# Side-chain swaps in a nanobody against a DUF4174 protein

The target is a DUF4174 domain-containing protein from Alphaproteobacteria.

Target sequence: MPDDPLGRYRWQSRILLLFAPNPDDPAIRQQLDLLRAESAGARERDLLVVLVVADSARTLDGGRIGARDALRARFAAPADRFRVVLVGKDGGAKLSSDQPIAAGRLFRTIDRMPMRRREMGGAQGE

Starting nanobody, numbered sequentially: QVQLQESGGGLVQPGGSLRLSCAASGSTSSIFVMGWYRQVPGKERELVATINNDGDTGFADSARGRFTISRGNAKNTVYLQMNNLKPEDTAVYYCWSSYFDSDFGGTWGQGTQVTVSS

Every structure and binding change here was computed by a model, not measured.

## Asp56→Leu

Looking at Asp56→Leu, the predicted binding verdict was strongly unfavorable. In the binder's CDR2 loop, Asp56 had rested against the target's Pro78 and formed salt bridges with Arg81 and Arg83. Leucine cannot pair with arginine, which may have been part of why the model found no reliable binding pose. The starting design remained the template.

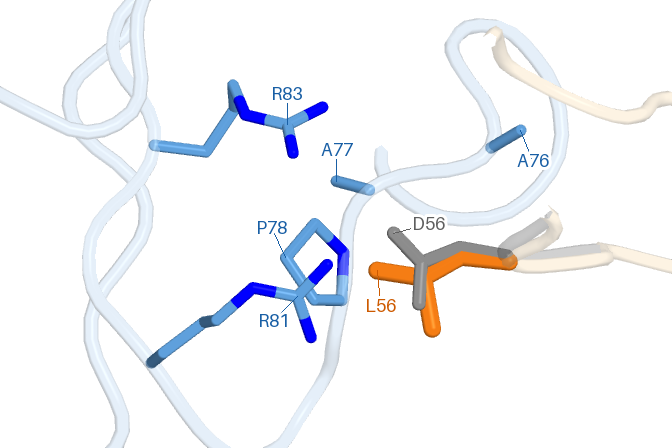
Asp56→Leu overlaid on the template's pose near target Pro78, Arg81 and Arg83, with the old side chain gray, the new one orange and target residues blue. Dashes in these pictures mark polar contacts in a single prediction; the text counts only contacts that most of the models share.

## Phe59→His/Phe100→Trp

With Phe59→His/Phe100→Trp, the binder was predicted to bind far worse. Phe59 in CDR2 had only grazed the target's Ala73, while Phe100 in CDR3 lay against its Arg112. One ring became more polar and the other bulkier, but with no dependable pose, neither swap could be singled out. Both were dropped.

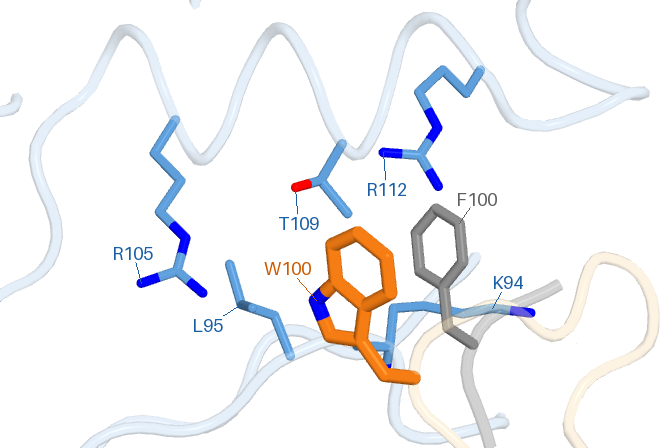
Phe100→Trp, with target Lys94, Leu95, Arg105, Thr109 and Arg112.

## Gly58→Thr/Phe104→Tyr

Within the binder, Gly58→Thr/Phe104→Tyr sharply decreased predicted affinity. Gly58 in CDR2 had brushed the target's Ala73 and Ala76, and Phe104 in CDR3 had leaned on its Trp11. The swaps added a branched side chain and a ring hydroxyl, respectively. The model could not place this design convincingly, so the cause stayed unclear and the template stood.

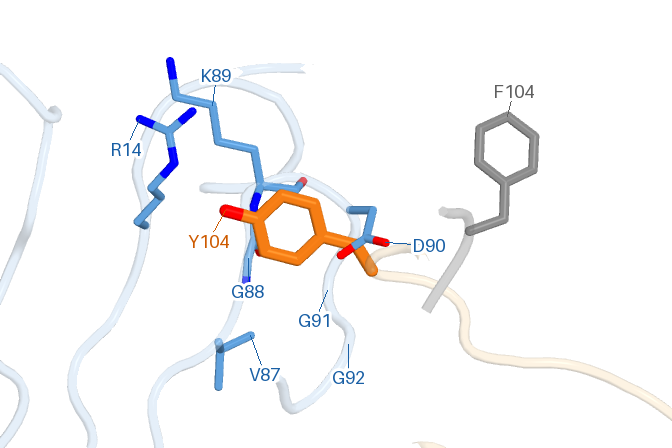
Phe104→Tyr overlaid on the template's pose, beside target Arg14 and Val87 through Gly92.

## Ser98→Gly

Checked in silico, Ser98→Gly looked like a major downgrade. The binder's Ser98, in CDR3, had hydrogen-bonded to the backbone of target Ala93. Glycine has no side chain to offer and can loosen a loop, either of which might explain why no credible pose emerged. The swap was discarded.

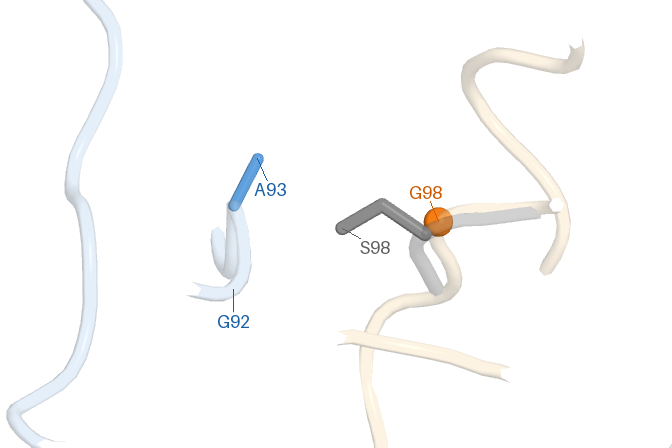
Ser98→Gly near target Gly92 and Ala93.

## Asp56→Glu

For Asp56→Glu, the computed verdict was heavily unfavorable. Glutamate kept the charge that had paired with the target's Arg81 and Arg83, yet the design had no trustworthy pose. Together with the leucine result, this suggested that the spot beside target Pro78 needed both the charge and the short reach of aspartate. Asp56 stayed.

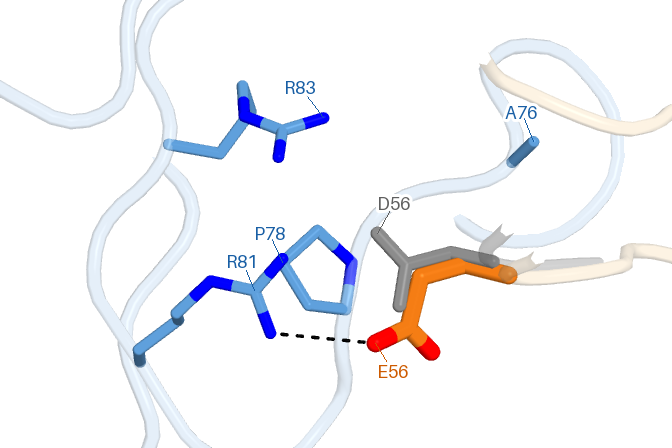
Asp56→Glu, with target Ala76, Pro78, Arg81 and Arg83.

## Ile51→Leu/Phe104→Val

Once Ile51→Leu/Phe104→Val was made, the binder was expected to bind much worse. Ile51 in CDR2 had made only slight contact with target Ala76, and valine removed the binder ring that had met target Trp11. The pose became uncertain. Losing that ring was a plausible cause, but it could not be separated from reshaping position 51, and neither swap was kept.

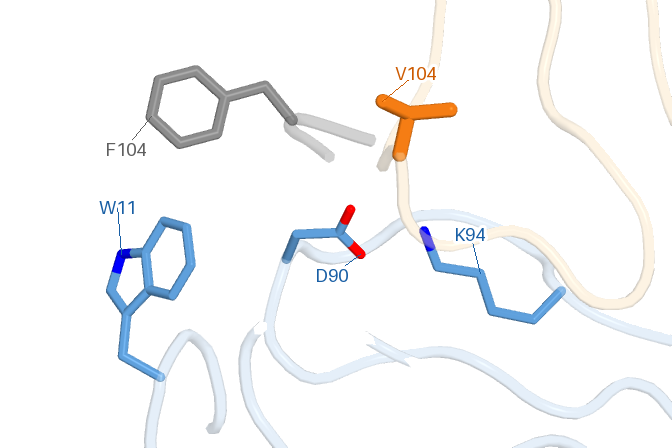
Phe104→Val overlaid on the template's pose, with target Trp11, Asp90 and Lys94.

## Asp54→Glu

The Asp54→Glu change left predicted affinity about the same. Like the aspartate before it, the binder's Glu54 in CDR2 formed salt bridges with target Arg81 and Arg83 while sitting near the like-charged target Asp98. Elsewhere, binder Asp103 came close to target Asp90. Position 54 apparently had room for a longer acid but gained nothing from it, so the template was unchanged.

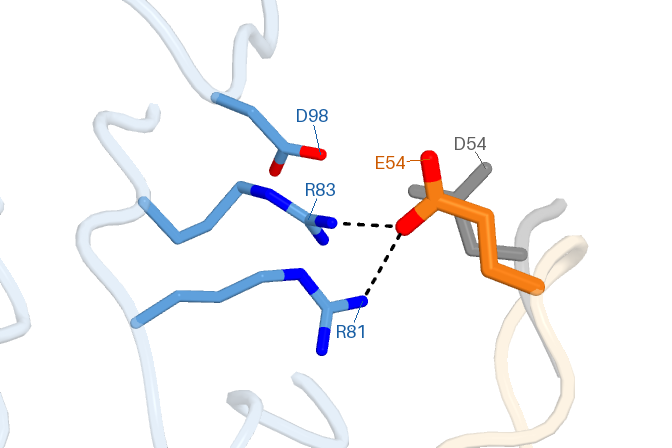
Asp54→Glu among target Arg81, Arg83 and Asp98.

## Asp54→Thr

Run through the model, Asp54→Thr looked like a wash. Threonine gave up the salt bridges and merely skimmed target Arg83, and the binder's Gly105 lost a backbone hydrogen bond to target Asp90. Removing the charge also ended the repulsion from target Asp98, which may have offset the losses. Salt bridges drawn in a structure are not always worth much. The template kept Asp54.

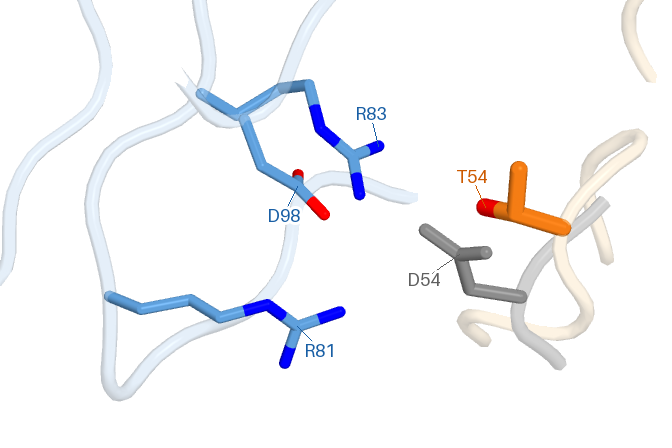
Asp54→Thr, with target Arg81, Arg83 and Asp98.

## Thr50→Lys

Looking at Thr50→Lys, the modelled verdict was decidedly unfavorable. The binder's Thr50, in CDR2, had hydrogen-bonded to the backbone of target Ala73 and nestled against Arg74. A long, positive lysine was probably a poor match for a close-fitting spot beside an arginine. No convincing pose was found, and threonine stayed.

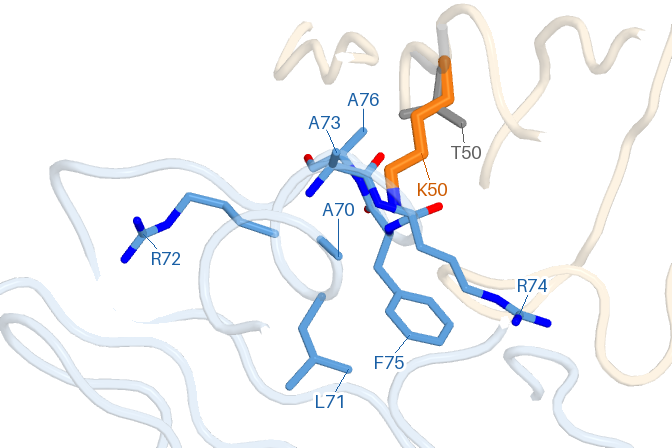
Thr50→Lys overlaid on the template's pose, along target Ala70 through Ala76.

## Gly58→Phe

With Gly58→Phe, the binder was predicted to bind better. Where glycine had hardly reached the target, the new ring lay against Asp69, Arg72 and Ala73 on a target helix, likely filling unused space.

The pose shifted too. Binder Phe32, Val33 and Thr50 gained packing against target Phe75, Ala76 and Ala73, respectively, while binder Ser98 and Gly105 lost hydrogen bonds to target Ala93 and Asp90. This design became the template.

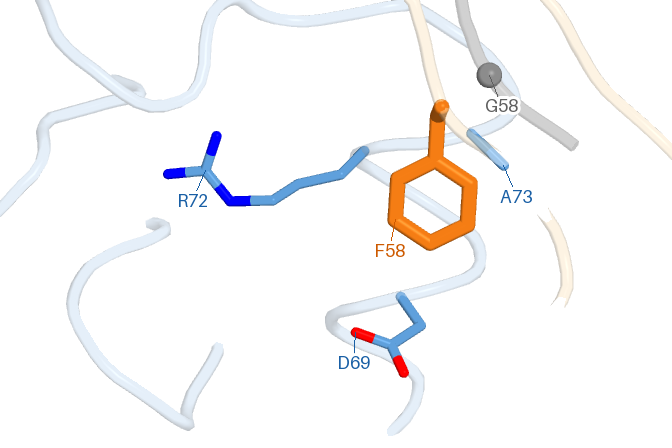
Gly58→Phe beside target Asp69, Arg72 and Ala73.

## Phe32→Ile

Within the binder, Phe32→Ile greatly decreased predicted affinity. In the new template, this CDR1 ring had contacted the target's Phe75, Val85, Ala93 and Ser96. Isoleucine is also hydrophobic, but it is smaller and branched, and probably could not span that patch. The model settled on no reliable pose, and Phe32 was retained.

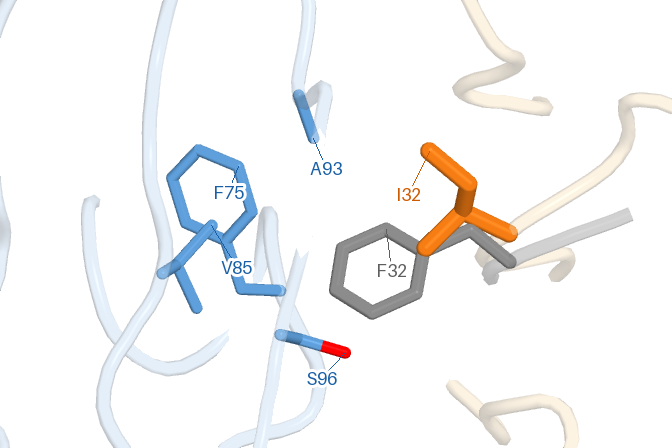
Phe32→Ile, with target Phe75, Val85, Ala93 and Ser96.

## Val33→Ile

Checked in silico, Val33→Ile looked like a steep downgrade. The binder's Val33, also in CDR1, had sat against target Phe75 and Ala76. Isoleucine adds just one carbon, so the loss of a dependable pose hinted at a very tight fit, though no contact showed this directly. The swap was set aside.

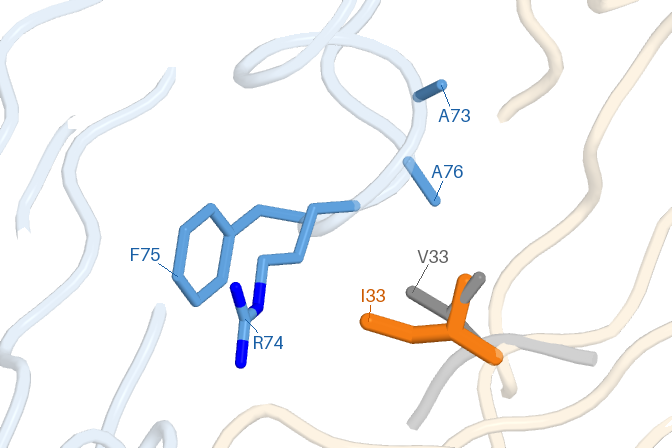
Val33→Ile next to target Ala73, Arg74, Phe75 and Ala76.

## Ser98→Asp

For Ser98→Asp, the predicted binding verdict was strongly favorable. Since the pose had shifted, the binder's Ser98 had lacked a steady partner. Aspartate formed a salt bridge with target Arg74, supplying a charge that neither serine nor glycine could, and this likely drove the gain.

Binder Val33 traded target Phe75 for Arg74, binder Phe32 let go of target Val85 and Ser96, and binder Asp103 drew near the like-charged target Asp90. The design took over as the template.

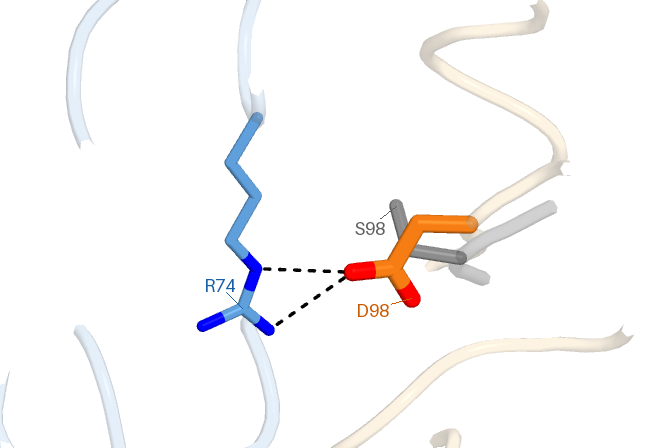
Ser98→Asp with target Arg74.

## Phe58→Gln

Once Phe58→Gln was made, the binder was expected to bind far worse. Glutamine still touched the target's Arg72 and Ala73 and added a hydrogen bond to the backbone of Ala77, but it lost the packing against Asp69. That bond apparently could not replace a broad, flat ring on the helix. Phe58 stayed.

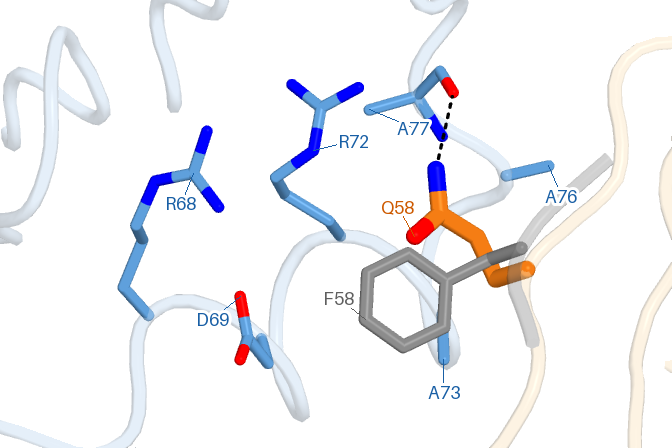
Phe58→Gln, with target Arg68, Asp69, Arg72, Ala73, Ala76 and Ala77.

## Ser102→Thr/Asp103→Glu

Within the binder's CDR3, Ser102→Thr/Asp103→Glu increased predicted affinity. Thr102, like the serine, only brushed target Asp90, Gly92 and Lys94, adding a light touch on Ala93. Where binder Asp103 had sat near the like charge of target Asp90, the longer Glu103 packed against that residue and reached target Arg10 for a salt bridge.

Binder Phe104 also gained a backbone hydrogen bond with target Asp90 and lost contact with Met1. The contacts pointed toward glutamate, but neither swap was tested alone. Both entered the template.

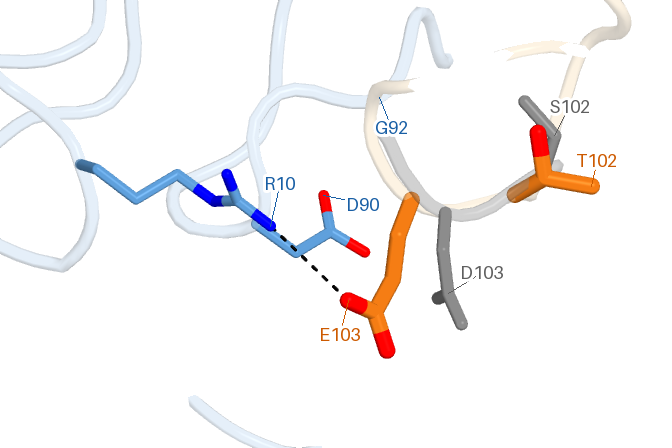
Ser102→Thr/Asp103→Glu, with target Arg10, Asp90 and Gly92.

## Asp101→Asn

Run through the model, Asp101→Asn looked like a wash. Before and after, this CDR3 residue hydrogen-bonded to target Ala93 backbone to backbone. That bond does not use the side chain, which probably explained why removing the charge mattered so little. The template kept Asp101.

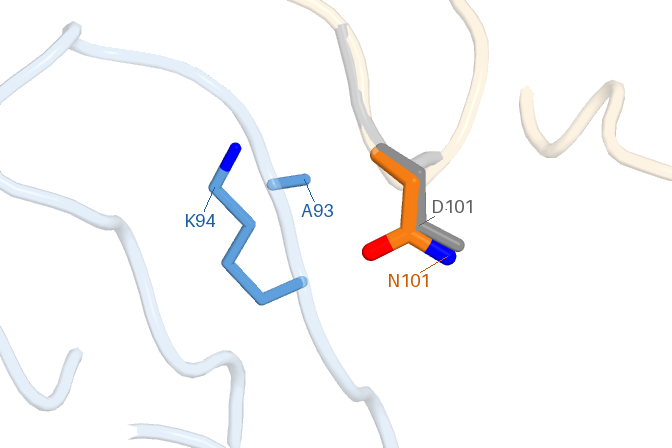
Asp101→Asn near target Ala93 and Lys94.

## Phe104→His

Looking at Phe104→His, the computed verdict was unfavorable. The binder's Phe104 had packed among target Asp3, Asp4, Pro5, Arg74 and Gly91, with its backbone bonded to Asp90. The smaller, more polar histidine only grazed target Arg10, Asp90 and Gly92, and binder Glu103 lost both its salt bridge and its packing. The phenyl ring seemed to hold this stretch of CDR3 in place, so it stayed.

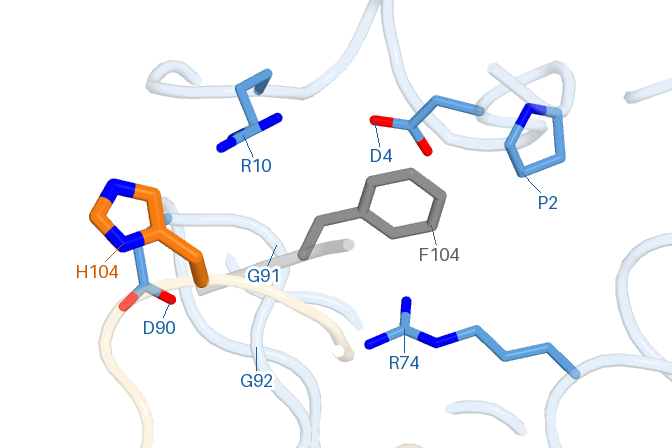
Phe104→His, with target Pro2, Asp4, Arg10, Arg74, Asp90, Gly91 and Gly92.

## The best design

The best design carried Gly58→Phe/Ser98→Asp/Ser102→Thr/Asp103→Glu. It was predicted to bind far better than the starting nanobody, with a confidently modelled interface.

Its sequence: QVQLQESGGGLVQPGGSLRLSCAASGSTSSIFVMGWYRQVPGKERELVATINNDGDTFFADSARGRFTISRGNAKNTVYLQMNNLKPEDTAVYYCWSDYFDTEFGGTWGQGTQVTVSS

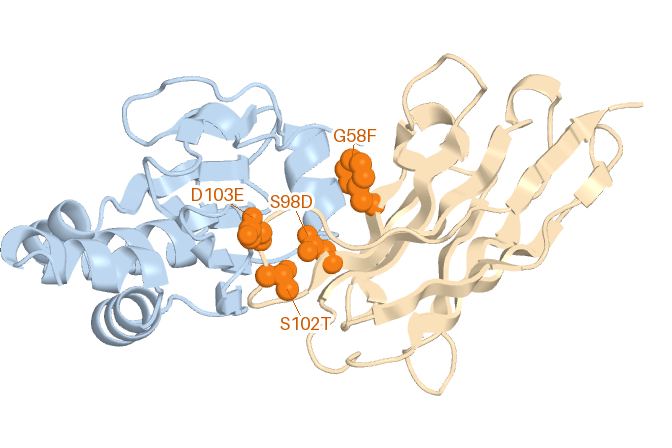
The whole final complex, with the target pale blue, the binder pale orange and side chains that differ from the start as orange spheres.

## What this target wants

The predictions favored well-placed acids facing the target's arginines: binder Asp98 at Arg74, Asp56 at Arg81 and, on evidence from a paired swap, Glu103 at Arg10. Length appeared to matter alongside charge, since glutamate could not stand in at position 56.

They also favored phenylalanine at binder position 58 against the target helix, at 32 against target Phe75 and Ala93, and at 104 between the target's N-terminal loop and Arg74. Small side chains suited binder Val33 and Thr50, close against that helix. Binder positions 54 and 101 were more forgiving of a lost charge.

The swaps to avoid, by these predictions, were smaller or more polar replacements for those rings, extra bulk at 33, lysine at 50, leucine or glutamate at 56 and glycine at 98.